Side-chain changes in a minibinder against ribosomal protein uL10

The target is large ribosomal subunit protein uL10 from Pelagibacter ubique.

Target sequence: MNKEQKKNYISEMETQFQNNEAVMVTHYQGLTMSQLDELRAQMREHGIKFTITKNRITKIALEKTKCKELSNLFTGATAVAFSNDAIISARILSKFAKTNESLKLLGGIMGNEVLDQAAVQNVANLPTLDEARANLVGILATPASKLVSILLARSEKMSSLSPENS

Starting binder sequence: DDDDEDERARRELRQFRREEREFRRLLRLADRRIDEAREEARENGASAREERAFRRLKRRLRVLRKQMKLYFRLKRRRIERRLSS

Backbone model:
Amino acid sequence: MNKEQKKNYISEMETQFQNNEAVMVTHYQGLTMSQLDELRAQMREHGIKFTITKNRITKIALEKTKCKELSNLFTGATAVAFSNDAIISARILSKFAKTNESLKLLGGIMGNEVLDQAAVQNVANLPTLDEARANLVGILATPASKLVSILLARSEKMSSLSPENS
Amino acid sequence: DDDDEDERARRELRQFRREEREFRRLLRLADRRIDEAREEARENGASAREERAFRRLKRRLRVLRKQMKLYFRLKRRRIERRLSS
Repeated sequence: MNKEQKKNYISEMETQFQNNEAVMVTHYQGLTMSQLDELRAQMREHGIKFTITKNRITKIALEKTKCKELSNLFTGATAVAFSNDAIISARILSKFAKTNESLKLLGGIMGNEVLDQAAVQNVANLPTLDEARANLVGILATPASKLVSILLARSEKMSSLSPENS
Repeated sequence: DDDDEDERARRELRQFRREEREFRRLLRLADRRIDEAREEARENGASAREERAFRRLKRRLRVLRKQMKLYFRLKRRRIERRLSS
């Protein structure tokens, strides 16, 4: 990269770090080109910008932004997801990492809150409000005897999954 | 303009607080329902396995409570950020 290209990269990255609600940092070492392309495609479907980063000049870009505390994560083969919804980006990354072990979630930031690996996973596991409400309504609508049977999976083991009950 | 955006954000925040209160009420109802079902099962000779199943359900509800506290905090923060800009 020449000096002009480095300046442009830093400016673009500063804009992304400053203007996005959620920034998630990953290691992608060991992913194939096909796996990376699949992850990029999933990110595009949700309007998430997924960028492979150049560590030294990315650290320079971080210094003037709310994301400066992420600087220590930028070692090795790093890539960043920029989004306006931390829940969706964390979910996509976590699900992809479960089937593509080479992808590792390192941490991130949501608004001004810095997240370690465990915190990113907790965000990935959040249900939507609708999912959470459906779970509670299901408990309220289920008779006591049926609730016990579903939890135990008694005799018929997973019979509660049968369409016959709907 | 900025005043219109502020008013939209405040309206969203009020709606979000209502949704959070309604959700917390639903949680309390579900918690009580589980306790009632557990007591009914106990009166009908519930086994140790059935008691463990109720305990697992209560633990799942506590996990959901923690998850949704985080969910509401994160969504509220996005709205509040608009008011501070």

None of these binders has been made or tested, and all structures and binding effects are predictions.

The p.Glu50Lys/p.Phe54Met mutant merits a look because it leaves predicted binding unmoved. Both positions, in the binder's second helix, still touch target Val148, although Lys50 gives up the glutamate's salt bridge to target Arg154 and its contact with Leu152. That bridge appears dispensable, and the starting sequence remains the working design.

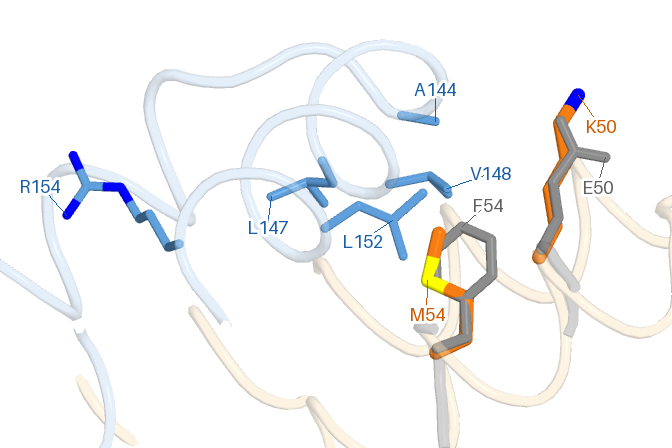
The p.Glu50Lys/p.Phe54Met changes near target Val148, Leu152 and Arg154, with old side chains gray, new ones orange and target residues blue. Only one of the repeated predictions is pictured each time, with dashes for its possible hydrogen bonds; only those that persist from model to model count as bonds in the text.

With p.Leu57Ala swapped in, the binder is expected to bind much like the working design. Leucine in this second-helix position rests on target Leu151, whereas alanine meets Pro143 in a shifted pose. Binder Phe23 and Leu26 leave target Leu136 while contacts form elsewhere, perhaps in compensation. The change is not kept.

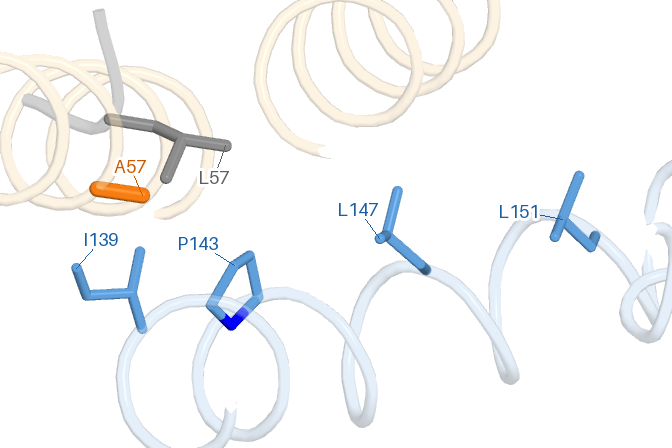
The p.Leu57Ala change with target Pro143, Leu147 and Leu151.

The p.Leu74Ile change boosts predicted affinity. Leu74, in the second helix, touches only target Met110, but isoleucine also reaches Ile87 and Val123. The two side chains are equally large and nonpolar, so branching nearer the backbone probably suits the shape of this hydrophobic patch. This mutant becomes the working design.

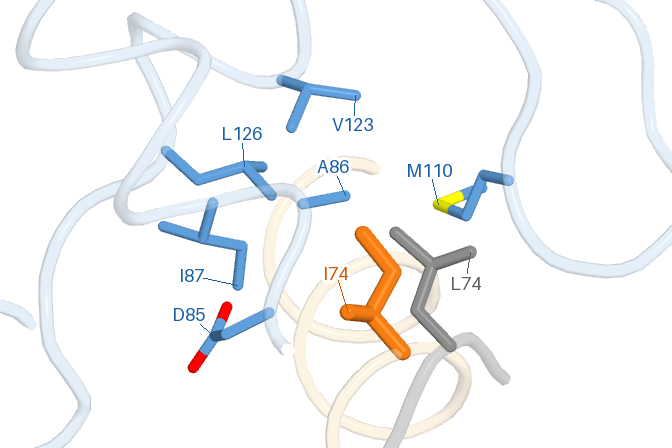
The p.Leu74Ile change with target Ile87, Met110 and Val123.

The p.Asp2Ser variant is modelled to bind about as tightly as the working design. Neither residue, at the start of the first helix, makes a lasting contact with the target, and the change is set aside.

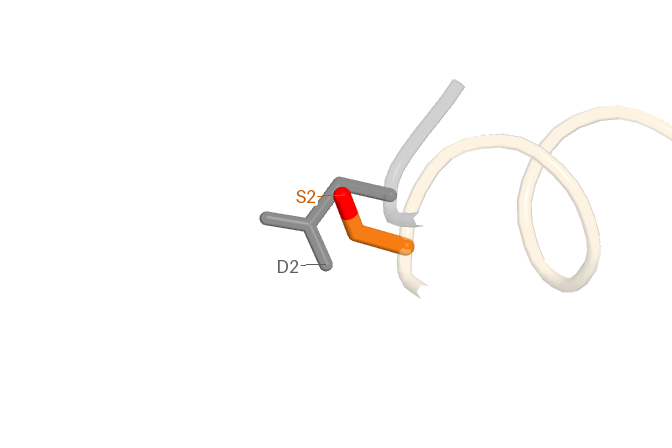
The p.Asp2Ser change, with no target residue near enough to draw.

The p.Arg78Gln mutant is of interest in that computed binding does not move. In the second helix, the arginine's salt bridge to target Asp85 gives way to a hydrogen bond and packing against the same residue. A neutral polar partner seems sufficient for this carboxylate, but the working design stays as it is.

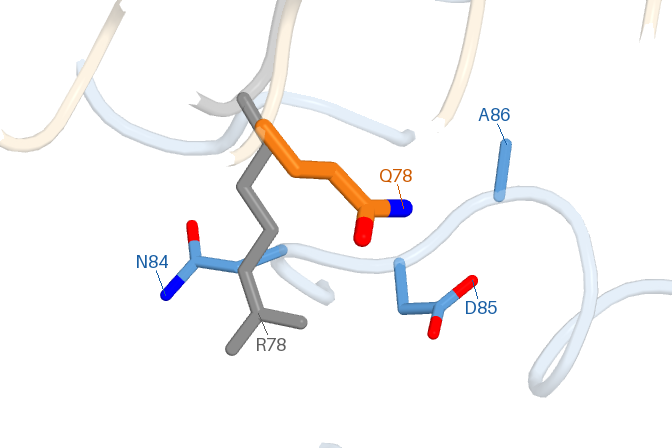
The p.Arg78Gln change beside target Asn84, Asp85 and Ala86.

Introducing p.Ala37Trp yields a binder predicted to match the working design. Alanine in the first helix touches only target Ala144, while the indole ring extends to Ile139, Thr142 and Leu147 as well. The site evidently has room for bulk without rewarding it, and alanine stays.

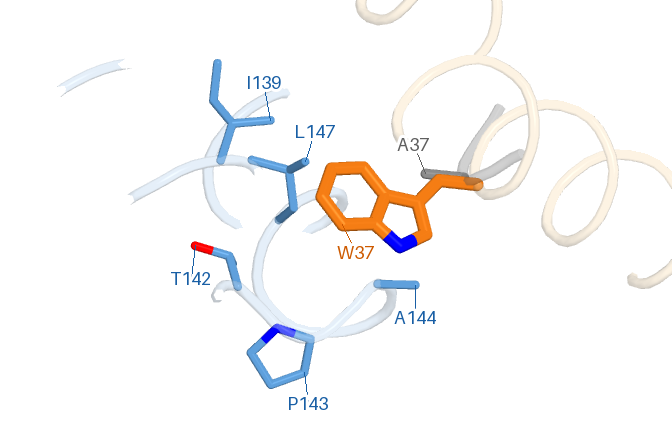
The p.Ala37Trp change with target Ile139, Thr142, Ala144 and Leu147.

The p.Tyr71Ala/p.Phe72Met changes compromise predicted affinity. Both second-helix rings originally lie against target Leu129, and Tyr71 also covers Ile87. Ala71 touches Leu126 instead, Met72 finds no stable partner, and binder Ile74 loses target Val123. Reduced hydrophobic cover is a likely cause, though the two changes cannot be separated here. Neither is retained.

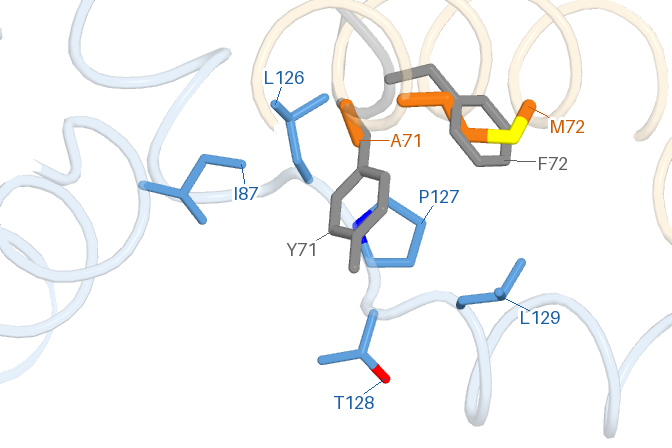
The p.Tyr71Ala/p.Phe72Met changes with target Ile87, Leu126 and Leu129.

The p.Phe72Thr variant is computed to bind less tightly than the working design. Small, polar threonine fails to hold the contact that phenylalanine makes with target Leu129. With Tyr71 intact, this suggests that the ring at 72 matters in its own right, and it is preserved.

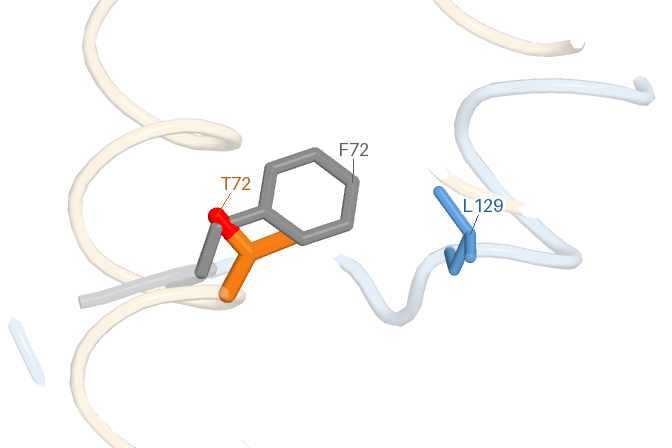
The p.Phe72Thr change beside target Leu129.

The p.Glu40Met mutant deserves attention for leaving modelled binding unchanged. Glutamate in the first helix only grazes target Ala144, whereas methionine settles against Leu147. Binder Arg33 meanwhile loses its hydrogen bond to the backbone of target Thr142, which may offset the new packing. The change is not adopted.

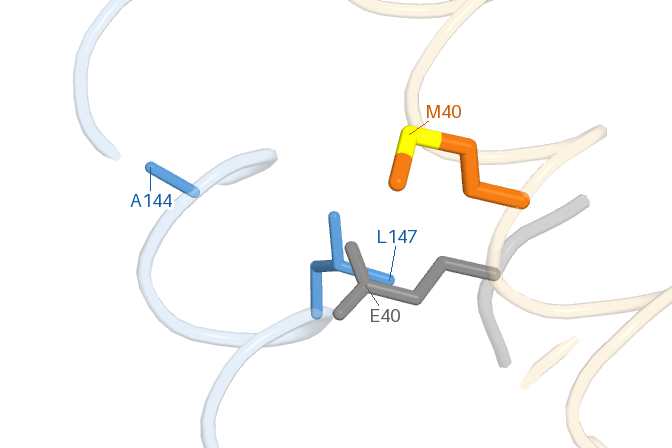
The p.Glu40Met change with target Ala144 and Leu147.

With p.Glu39Arg/p.Glu40Leu in place, the binder is expected to bind like the working design. Position 39 stays clear of the target with either charge. Leu40 reaches target Leu147 as methionine does, and the backbone hydrogen bond from binder Arg33 again disappears. Both glutamates are kept.

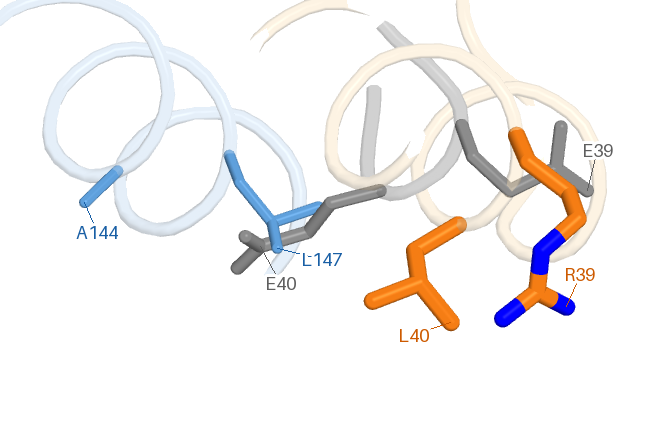
The p.Glu39Arg/p.Glu40Leu changes near target Ala144 and Leu147.

The p.Phe16Leu/p.Arg78Gln changes raise predicted affinity. Position 16, in the first helix, has no persistent target contact before or after, while Gln78 again replaces the salt bridge to target Asp85 with a hydrogen bond and packing. Since p.Arg78Gln alone makes no difference, the gain may come from Leu16 or from the pairing, and the contacts do not explain it. Both changes enter the working design.

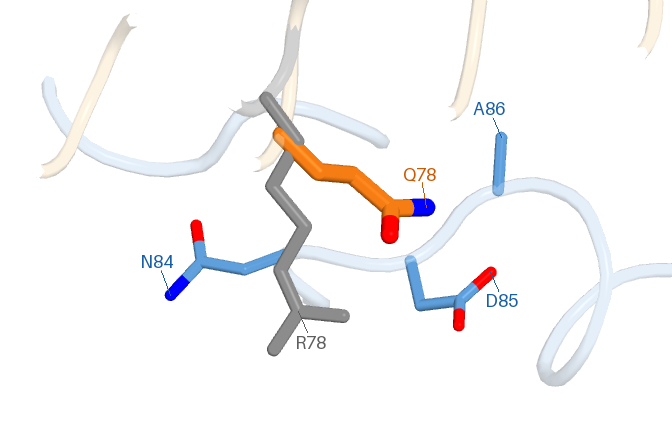
The p.Arg78Gln change with target Asn84, Asp85 and Ala86.

The p.Glu50Phe/p.Tyr71Leu variant is predicted to bind less tightly than the working design. Phe50 moves from target Val148 to Leu152 and Ser155, and binder Phe54 also loses Val148. Leu71, like alanine before it, touches target Leu126 in place of Ile87 and Leu129. Hydrophobicity alone may therefore be insufficient at 71, although Phe50 could share responsibility. The pair is discarded.

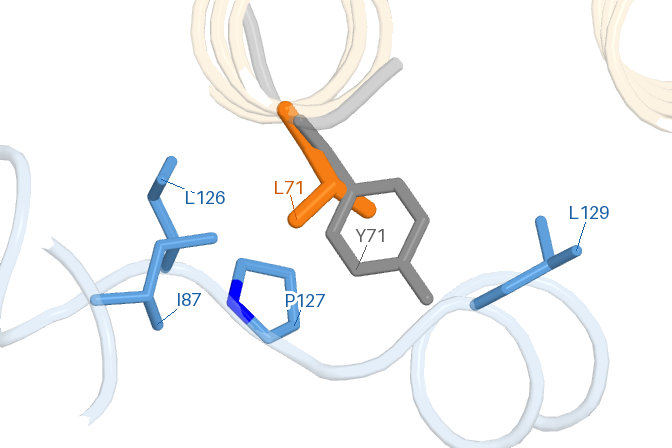
The p.Tyr71Leu change with target Ile87, Leu126 and Leu129.

The p.Glu19Asp mutant is worth examining because computed binding holds steady. The shorter acid in the first helix keeps its contact with target Leu129 and adds a salt bridge to Arg133. Exposed ion pairs often barely repay the cost of shedding water, which may apply here. Glu19 remains.

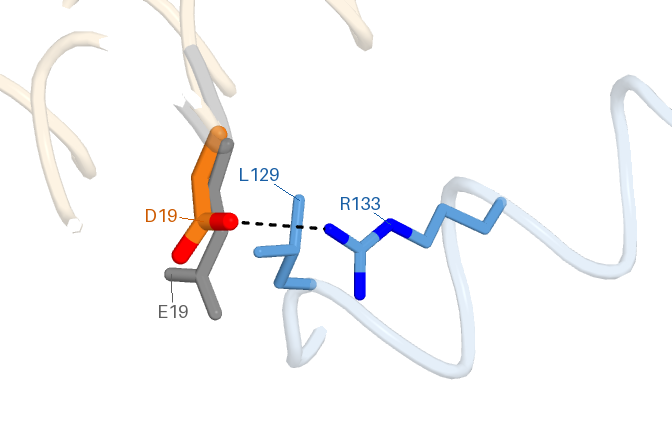
The p.Glu19Asp change with target Leu129 and Arg133.

Substituting p.Tyr71Asp gives a far weaker binder in the prediction. Where tyrosine packs against target Ile87 and Leu129, aspartate merely brushes Ile87 and Leu126, and binder Lys75 loses its salt bridge to target Asp85. This single change shows the importance of position 71, probably because it both removes the ring and puts a charge on a nonpolar surface. The working design keeps its tyrosine.

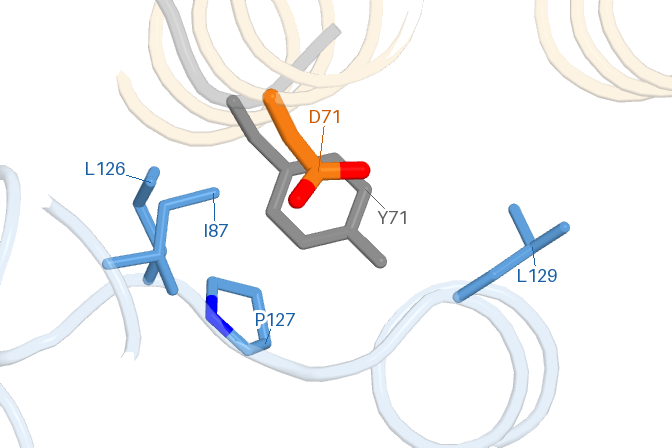
The p.Tyr71Asp change with target Ile87, Leu126 and Leu129.

The p.Arg81Lys change spares predicted affinity. Near the end of the second helix, lysine retains the hydrogen bond to the backbone of target Asn19. It loses the arginine's packing and salt bridge with target Glu21 but also escapes the like charge of Lys66, so the effects may cancel. The change is not carried forward.

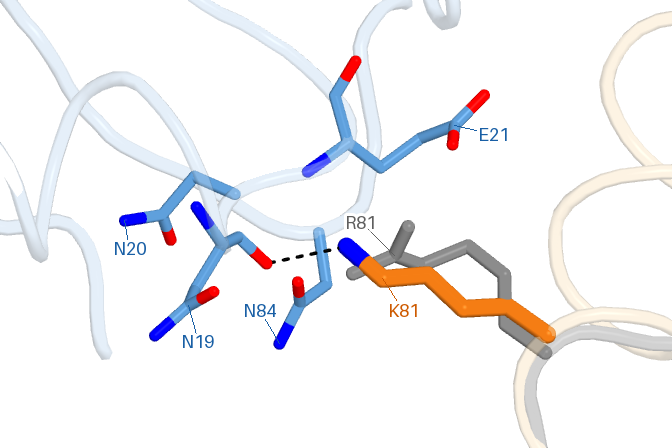
The p.Arg81Lys change with target Asn19 and Glu21.

The p.Ser47Thr/p.Leu70Glu variant is modelled to bind about as tightly as the working design. Loop position 47 has no regular target contact in either form. Glu70, in the second helix, preserves the leucine's contact with target Leu126 despite lying near the negative Glu113, presumably because its carboxylate can stay in water. Neither change is taken up.

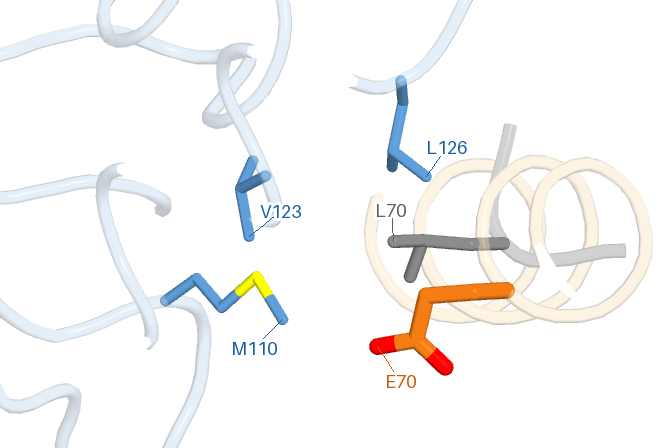
The p.Leu70Glu change with target Met110, Val123 and Leu126.

The p.Glu19Asp/p.Leu61Asp mutant is notable for leaving expected binding where it is. Asp19 again forms a salt bridge with target Arg133. Leu61, in the second helix, only skims target Leu136 and Ile139, and aspartate does likewise while also nearing Asn135. Such marginal contact may explain why a charge is tolerated. The working design is unchanged.

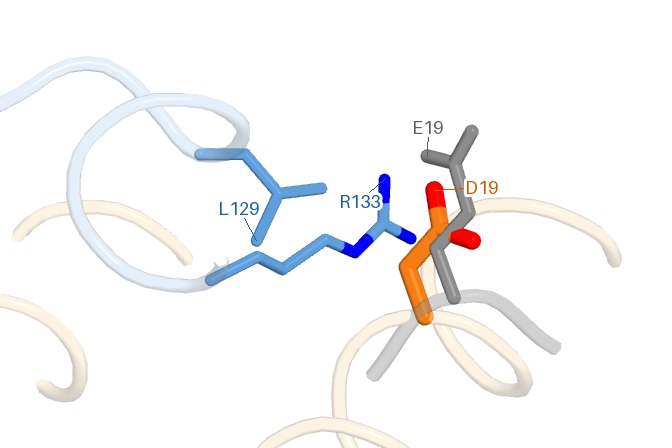
The p.Glu19Asp change with target Leu129 and Arg133.

The best design overall carries p.Phe16Leu/p.Leu74Ile/p.Arg78Gln. It is predicted to bind far better than the starting sequence, with a confidently modelled interface.

Final binder sequence: DDDDEDERARRELRQLRREEREFRRLLRLADRRIDEAREEARENGASAREERAFRRLKRRLRVLRKQMKLYFRIKRRQIERRLSS

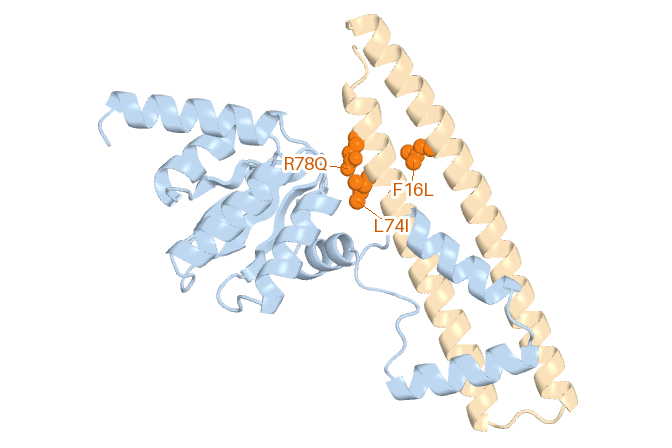
The final complex, with the target pale blue, the binder pale orange and side chains that differ from the start as orange spheres.

The predictions favor well-fitted hydrophobic side chains at binder positions 71, 72 and 74: tyrosine spanning target Ile87 and Leu129, phenylalanine on Leu129, and isoleucine among Ile87, Met110 and Val123. Binder Phe23, Leu26, Leu27, Leu29, Ala30, Leu64 and Met68 extend the nonpolar interface along target Leu129, Ala132, Leu136 and Leu140, although these positions are not varied here. Leu16 together with Gln78, a neutral partner for target Asp85, is also favored, for reasons that remain unclear.

Additional packing at binder positions 37 and 40 brings no predicted benefit, and neither does a salt bridge from position 19, while those from 50, 78 and 81 appear expendable. What the predictions chiefly disfavor is replacing either ring at 71 or 72, above all with a short, charged residue such as aspartate at 71.